# Nanobody mutations at the surface of a carboxymuconolactone decarboxylase family protein

The target was a carboxymuconolactone decarboxylase family protein from Devosiaceae, possibly a single domain of it. The site spanned several helices and nearby loops, where hydrophobic and aromatic side chains lay among charged ones. All structures and binding effects reported here were predicted by computation, and none was measured in a laboratory.

Target sequence: MTQRMQNPAFAIANVGPALISLGQALGAARTGNIQPKLVLLTHVRTSQLNGCSYCVSFHSREARKAGETEDRLYAVAAFRHSSLFSPAEKVALELTEAVTVVGSGEMVSDALWAEAGRYFTQEELAALLLEIATTNLWNRLNAATRQQFHLKAAAAAA

Starting nanobody sequence: EVQLVESGGGLVQPGGSLRLSCTASGMTGFLLSMGWYRQAPGNQRELAATISVLGFTYYADSVKGRFTISRDKNTVYLQMNSLKPEDTAVYYCHLATYDEDVGEEDYWGQGTQVTVSS

Predicted complex (target, then binder):
Amino acid sequence: MTQRMQNPAFAIANVGPALISLGQALGAARTGNIQPKLVLLTHVRTSQLNGCSYCVSFHSREARKAGETEDRLYAVAAFRHSSLFSPAEKVALELTEAVTVVGSGEMVSDALWAEAGRYFTQEELAALLLEIATTNLWNRLNAATRQQFHLKAAAAAA
Amino acid sequence: EVQLVESGGGLVQPGGSLRLSCTASGMTGFLLSMGWYRQAPGNQRELAATISVLGFTYYADSVKGRFTISRDKNTVYLQMNSLKPEDTAVYYCHLATYDEDVGEEDYWGQGTQVTVSS
Repeated sequence: MTQRMQNPAFAIANVGPALISLGQALGAARTGNIQPKLVLLTHVRTSQLNGCSYCVSFHSREARKAGETEDRLYAVAAFRHSSLFSPAEKVALELTEAVTVVGSGEMVSDALWAEAGRYFTQEELAALLLEIATTNLWNRLNAATRQQFHLKAAAAAA
Repeated sequence: EVQLVESGGGLVQPGGSLRLSCTASGMTGFLLSMGWYRQAPGNQRELAATISVLGFTYYADSVKGRFTISRDKNTVYLQMNSLKPEDTAVYYCHLATYDEDVGEEDYWGQGTQVTVSS
């Protein structure tokens, strides 16, 4: 199955750089309880929920670079009853599902919001929600246009 | 054609600091990451530090806490503090890009020498 077009983010002047700048700005907020490893878990889960094959491959490889294990990546889609994830990680993944899978009811329940407040400050919740929302943006652009994750040929050092 | 222009290498005493820079130009694809690999005499090229398009940074264990990578548009910087003789190597700028026709591509700079000796 071939990709349908260039990633739309790069087909319109200045849009790609703007989206990249947003991602770079979020990098400064990956502190406290919003560590890079947690963020990458939410990126992987968001990408699975949106059916973005490129994104799942990309973010899983980035998670491995950040010290994530294969066993946790295999289990993240079924995180709720897994002993491999902390309570804080499970809440972040619950928020990921709530924000990503849009239904007819309220996106984030009062109960989930209260539970999230036990593990994250308001500033940390803002960072987490922005990470999830921006990953949804990239997921949908990539999935809609069938972007392919290519395994690169071995790079030769000159 | 893609070009990577490196600068900032040199000779420094142990405990000293250097700042490397590398500017990428001529890209037809989308930038995915930039970084620095190093190669000491008799060794294979190894990662020192990289920064992704989304701002995630990665460091070799041997340089954590002493090196800091940052990026401004198409220029990547490596601030190297508390330098040790073991950091002596040729440092190569690395660029990874994505192009819809060819996928991911890797590009390398010519290398800049960093020598740490008393």

Residues were numbered sequentially along each chain, without an antibody numbering scheme. Each design was made from, and compared with, the best design up to that point, called the parent. At the start, the binder's CDR2 loop lay against the target's helices, CDR3 reached target Q3, Y54, H150 and K152, and CDR1 touched target F10.

## Starting contacts of the three CDR loops

The first design combined L54I in CDR2 with D106E in CDR3, and its predicted affinity was lower. In the parent, the backbone of binder L54 hydrogen-bonded to target R30, and binder D106 formed a salt bridge with target K152. Isoleucine branches closer to the backbone than leucine, and glutamate carries the same charge farther out. The variant could not be placed reliably on the target, leaving the effect of each change unclear.

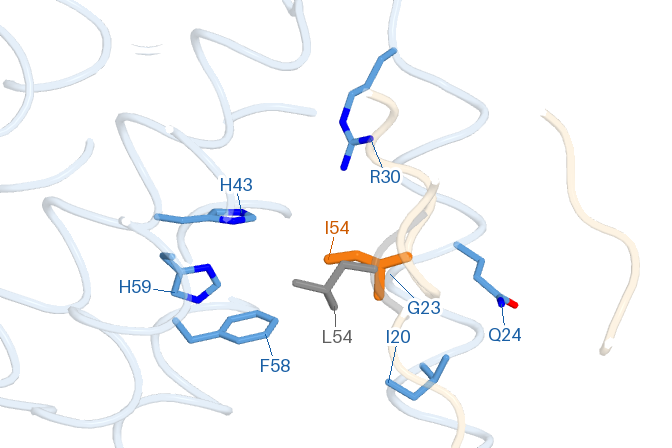
Binder L54I near target I20, Q24, R30 and H59, with the old side chain gray, the new one orange and target residues blue. Only one of the repeated predictions is pictured each time, with dashes for its possible hydrogen bonds; a bond that most other predictions lack is treated as absent in the text.

With V53P in CDR2 and Y98W in CDR3, the nanobody was predicted to bind worse. Binder V53 had rested on target I20 and made a backbone hydrogen bond to Q24, while binder Y98 lay against target Y54 and H150. No dependable binding mode emerged. Proline restricts the backbone and lacks an amide hydrogen, and tryptophan needs more room than tyrosine, so either could have disturbed the fit.

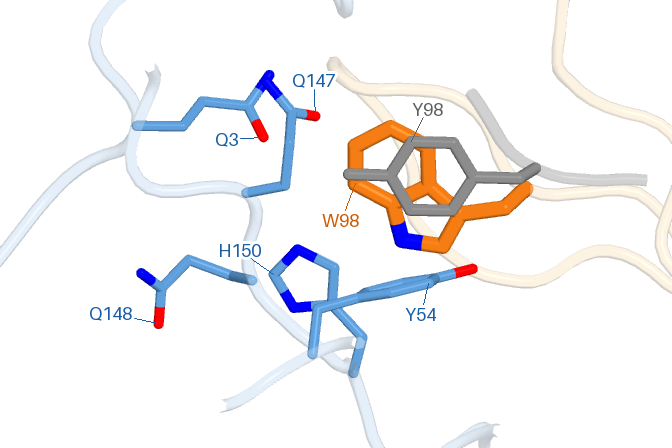
Binder Y98W, overlaid on the parent's pose, near target Y54, Q148 and H150.

Pairing F56N in CDR2 with D106N also gave lower predicted affinity. The ring of binder F56 had sat among target R30, P36, V39, L40 and H43, a largely nonpolar patch that a small amide would probably cover poorly. D106N removed the charge that had paired with target K152. The variant's position on the target was uncertain.

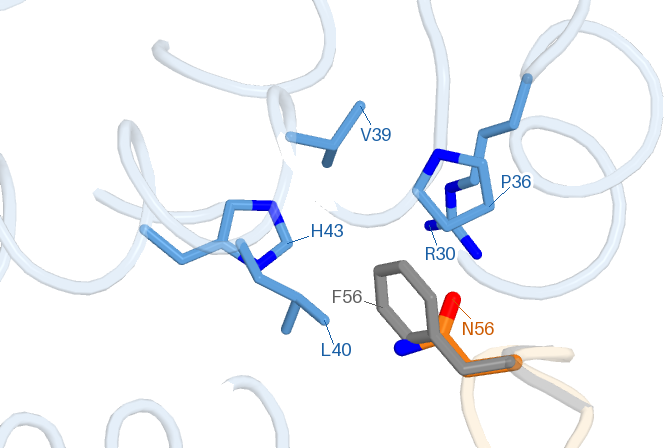
Binder F56N, overlaid on the parent's pose, near target R30, P36, V39, L40 and H43.

A design carrying F30L in CDR1 and D106Q was predicted to bind worse, with no well-defined pose. Leucine offered less flat surface than binder F30 had presented to target F10, and neutral glutamine could not replace the salt bridge to target K152. Either loss may have mattered.

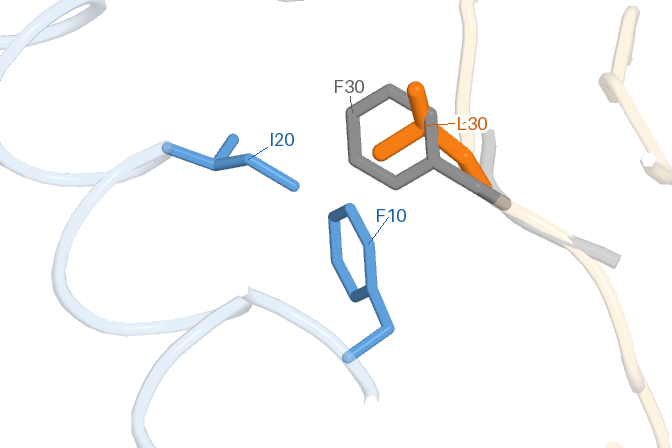
Binder F30L beside target F10 and I20.

Predicted affinity was lower for the single CDR3 mutation E104I, which yielded no reliable complex. Binder E104 had leaned against target K152, so a branched hydrocarbon probably suited this positively charged neighborhood less well than a flexible acid.

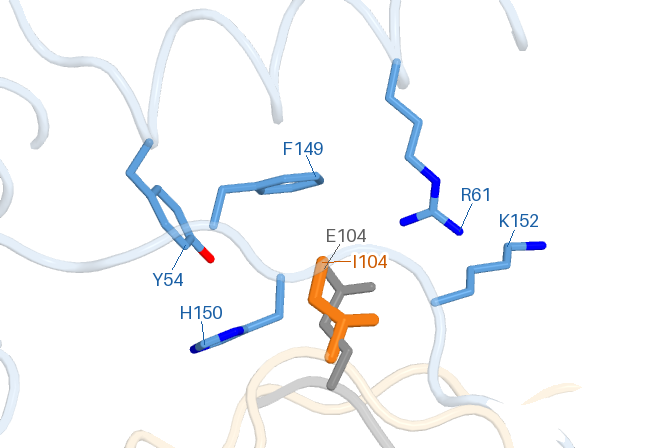
Binder E104I near target Y54, R61, H150 and K152.

F30Y together with F56Q was predicted to bind worse. The former added a hydroxyl to the ring that met target F10, and the latter replaced the ring facing target P36, V39 and L40 with a polar chain. Burying polar groups without partners is costly, but the pose was too uncertain to show whether that happened.

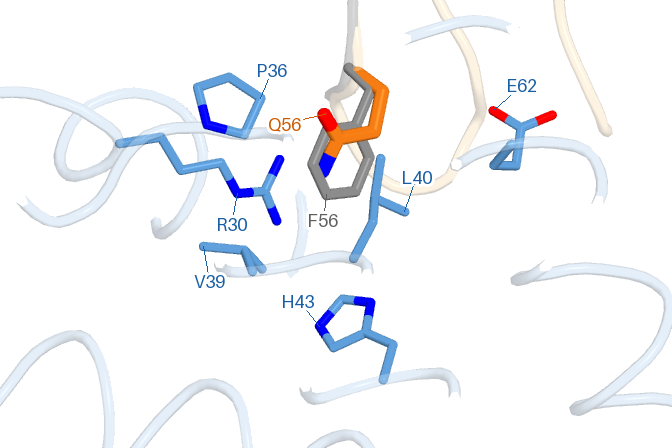
Binder F56Q, overlaid on the parent's pose, near target R30, P36, V39, L40 and H43.

For Y58K in CDR2 combined with E104G, predicted affinity was lower. Binder Y58 had hydrogen-bonded to the side chain and backbone of target E62 and lain across K65 and A66. Lysine gave up the ring and may have brought a like charge near target K65, while glycine removed the side chain that met target K152. With no convincing pose for this design either, the starting nanobody remained the parent.

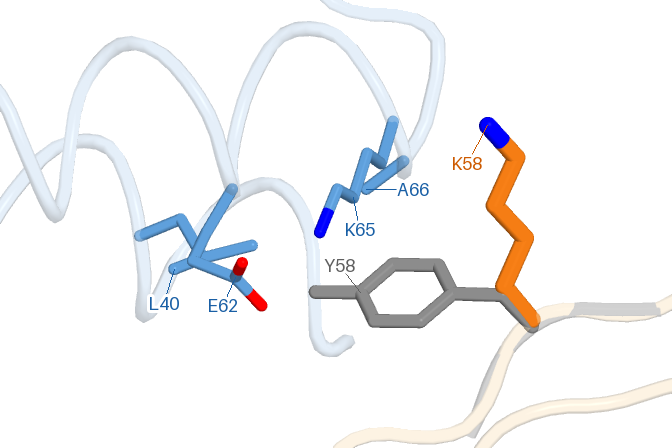
Binder Y58K, overlaid on the parent's pose, near target E62, K65 and A66.

## The charged helix face and neighboring contacts

The single CDR1 mutation S33E was predicted to bind much better. Binder S33 had made no consistent contact, whereas glutamate formed a salt bridge with target K65, despite lying near the like charge of target E62. Elsewhere, binder E104 gained a hydrogen bond to target Y54, and binder S52 lost its backbone hydrogen bond to target Q24. The new charge pair probably outweighed the repulsion and helped anchor the nanobody. This design became the parent.

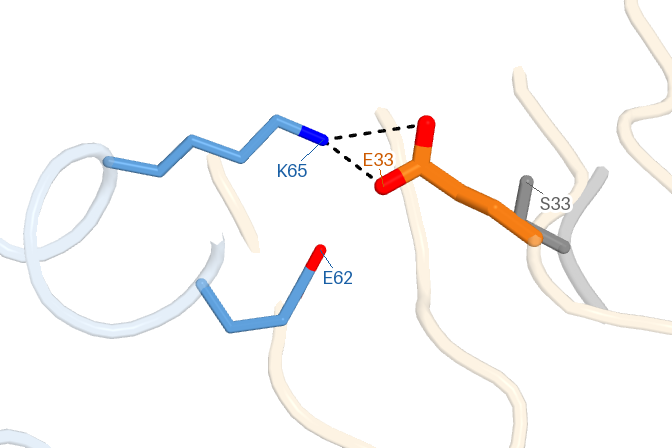
Binder S33E beside target E62 and K65.

Adding F56Y and, in CDR3, V102L gave much lower predicted affinity and no trustworthy pose. Binder V102 had only grazed target H150, while binder F56 occupied the patch around target V39 and L40. The extra hydroxyl may have fitted poorly there, although an effect of the larger leucine could not be excluded.

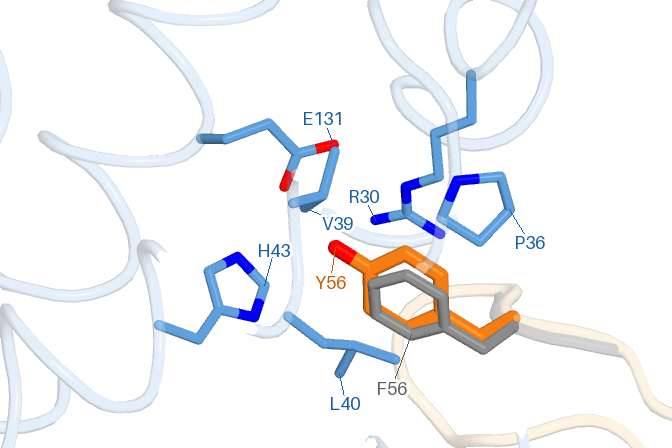
Binder F56Y near target R30, P36, V39, L40, H43 and E131.

The design with E33D and E104Q was predicted to bind much worse. Aspartate kept the charge of binder E33 but may have been too short to reach target K65. Binder E104 had contacted target Y54 and K152 and formed a salt bridge with R61, which glutamine could not reproduce. Both charge pairs were therefore at risk, and the variant's placement was unresolved.

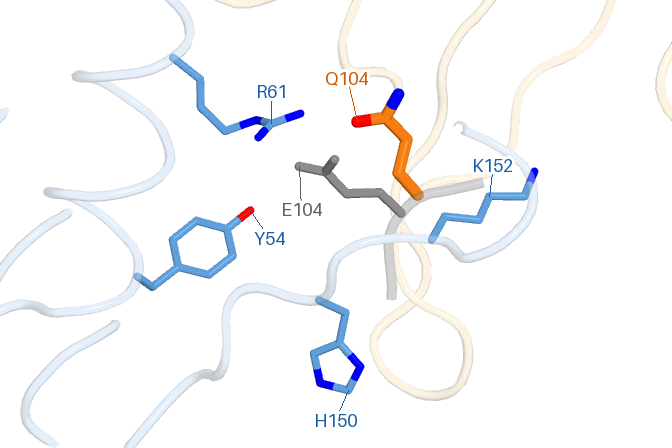
Binder E104Q near target Y54, R61, H150 and K152.

Predicted affinity was also much lower for E33R with E100Y in CDR3. Arginine reversed the pairing at binder position 33, forming a salt bridge with target E62 while lying against the like-charged K65. Tyrosine exchanged the hydrogen bond to target Q3 for one to N7, touched F10, Y54 and Q147, and kept the backbone bond to H150. Meanwhile, binder E104 came close to target E62, binder V53 left target I20, and binder Y98 lost contact with target Q148 and F149. The repulsions and losses may have outweighed the added contacts.

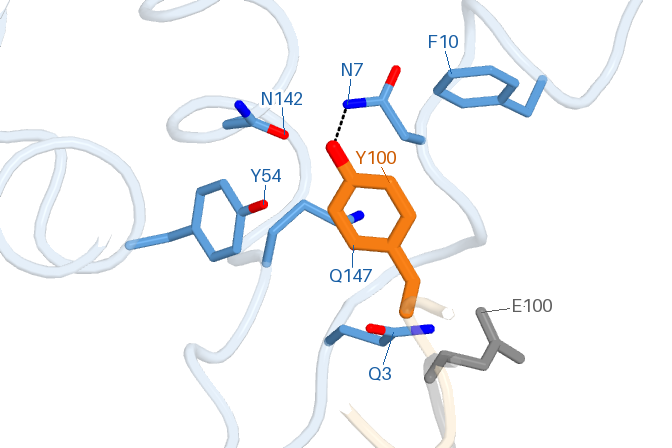
Binder E100Y near target Q3, N7, F10, Y54 and Q147.

On its own, E33M was predicted to bind much worse and had no well-defined pose. Methionine is similar to glutamate in length but uncharged, so it removed both the attraction to target K65 and the repulsion from E62. The result suggested that the salt bridge mattered more, and binder E33 was retained.

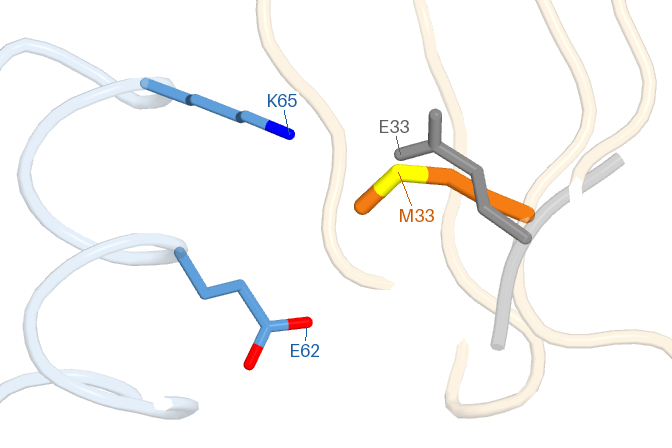
Binder E33M beside target E62 and K65.

## The hydrophobic surface facing CDR2 and CDR1

With the adjacent CDR2 mutations L54F and G55F, predicted affinity was higher. Binder F54 kept the backbone hydrogen bond to target R30 and added ring contacts with target F58, H59 and W138. Binder G55 had only brushed target Q24 and R30, whereas F55 covered I20, G23 and Q24 and made its own backbone bond to R30. Binder V53 moved from target I20 to target F58. Greater burial of nonpolar surface probably explained the gain, though neither ring was tested alone. Both were carried into the new parent.

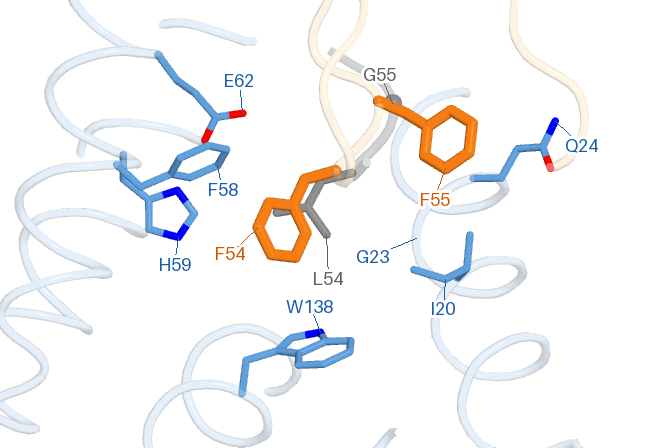
Binder L54F and G55F among target I20, G23, Q24, F58, H59 and W138.

The reversion F54L, combined with F56N, was predicted to bind much worse. It removed the ring against target F58, H59 and W138 as well as the ring against target P36, V39 and L40. No reliable pose was obtained, and binder F55 apparently could not compensate for the pair of changes.

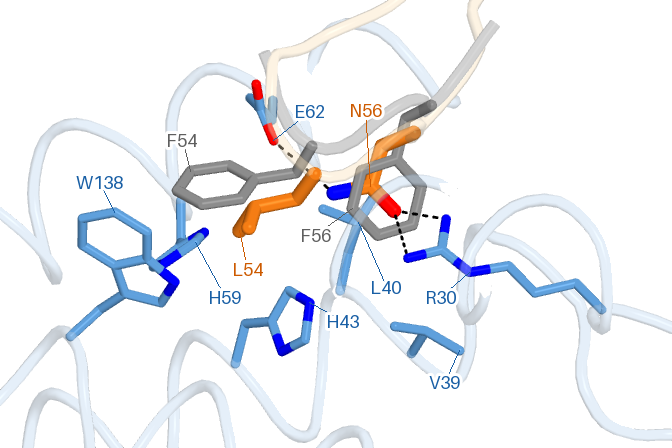
Binder F56N and F54L near target R30, V39, L40, H43, H59 and W138.

F56W with V102P gave much lower predicted affinity. Tryptophan still touched target R30, P36 and V39 but no longer L40 or H43, and proline lost the faint contact with target H150. The nanobody shifted: binder V53 and F54 moved onto target I20, binder L32 and V53 left target F58, and binder S52 lost a hydrogen bond to target E62. The larger ring may have been unable to seat as deeply, although proline could also have altered CDR3.

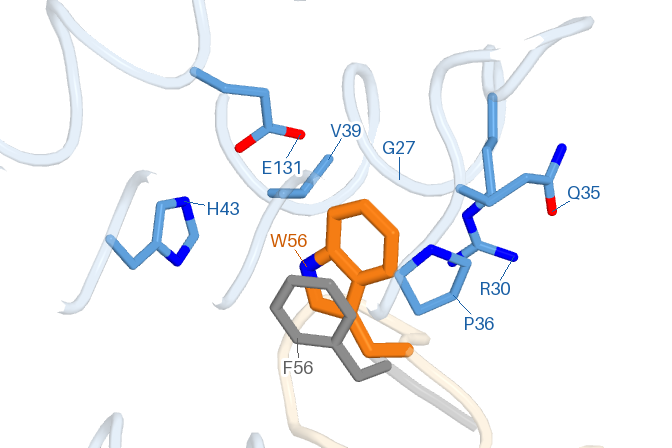
Binder F56W near target R30, P36, V39 and H43.

The CDR2 pair V53Y and Y58Q was predicted to bind worse. Binder Y53 reached target I20 and W138 in place of valine's contact with target F58, and binder Q58 touched target K65 as tyrosine had. However, binder E33 moved near target E62, binder E100 lost its backbone bond to target H150, and binder E104 no longer rested on target Y54. These changes may have offset the new packing and an added backbone bond between binder framework residue R71 and target Q24.

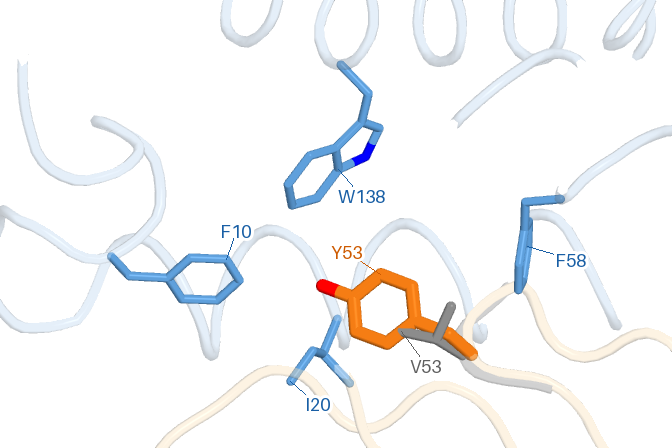
Binder V53Y near target F10, I20, F58 and W138.

Predicted affinity was lower for L32H in CDR1. Histidine kept leucine's contact with target F58 and added a hydrogen bond to target Y54, but binder E104 lost both its hydrogen bond and its packing with that tyrosine. Despite gains elsewhere, including binder Y98 against target H150, the new bond seemed to displace an existing one while putting a more polar group on a hydrophobic surface.

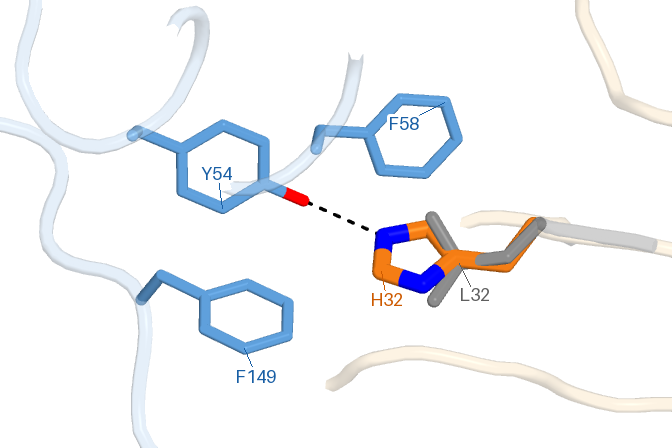
Binder L32H near target Y54, F58 and F149.

The design with V53M and Y58F was predicted to bind better and became the parent. Binder M53 exchanged valine's contact with target F58 for contacts with I20 and W138. Binder F58 lay across target E62, K65 and A66, where tyrosine had touched only K65 in the parent. Binder F56 also reached target E62, and binder R71 gained a backbone bond to target Q24. Because tyrosine at position 53 had reached the same target residues in a design predicted to bind worse, those contacts alone did not explain the gain. Methionine's flexibility, the ring at binder position 58, or both may have contributed.

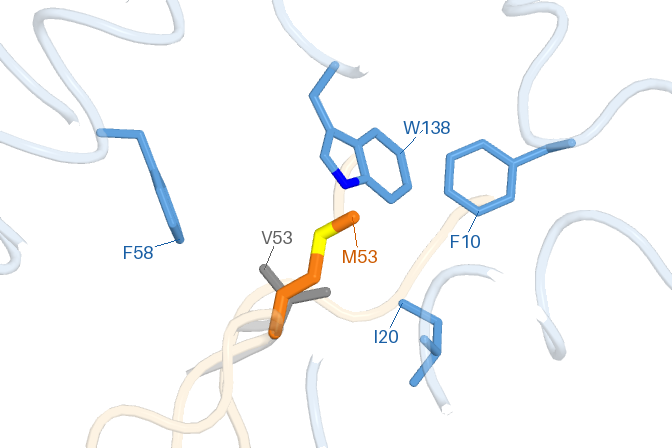
Binder V53M near target F10, I20, F58 and W138.

## The assembled interface

The best design overall carried S33E, V53M, L54F, G55F and Y58F. It was predicted to bind much better than the starting nanobody, and its interface was modelled with confidence.

Final nanobody sequence: EVQLVESGGGLVQPGGSLRLSCTASGMTGFLLEMGWYRQAPGNQRELAATISMFFFTFYADSVKGRFTISRDKNTVYLQMNSLKPEDTAVYYCHLATYDEDVGEEDYWGQGTQVTVSS

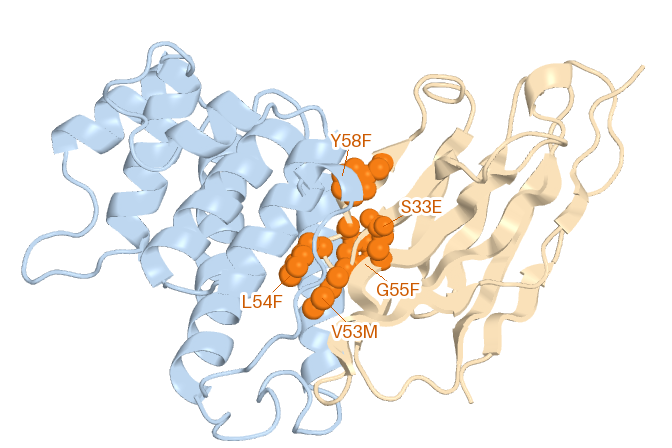
The final complex, with the target pale blue, the binder pale orange and side chains that differ from the start as orange spheres.

The predictions favored a hydrophobic CDR2 against the target's helices: methionine at binder position 53 against target I20 and W138, and phenylalanines at 54 against target F58, H59 and W138, at 55 against I20, G23 and Q24, and at 58 across E62, K65 and A66. These were introduced in pairs, so their separate contributions remained unknown. Binder F56 appeared well matched to the patch around target V39 and L40. Every design replacing it with an amide or a larger ring had lower predicted affinity, though each included another mutation.

Around this core, the predictions favored acids facing the target's basic residues. The clearest case was glutamate at binder position 33, paired with target K65. Binder E104 met target R61 and Y54, and binder D106 met target K152, although position 106 was never changed alone. Binder F30 and L32 supplied nonpolar contacts with target F10 and F58, while binder Y98 and E100 held the target loop around H150. The changes to avoid, on these predictions, were removing the charge at binder position 33 or 104, placing histidine at 32, and, more tentatively, adding polarity or bulk at 56.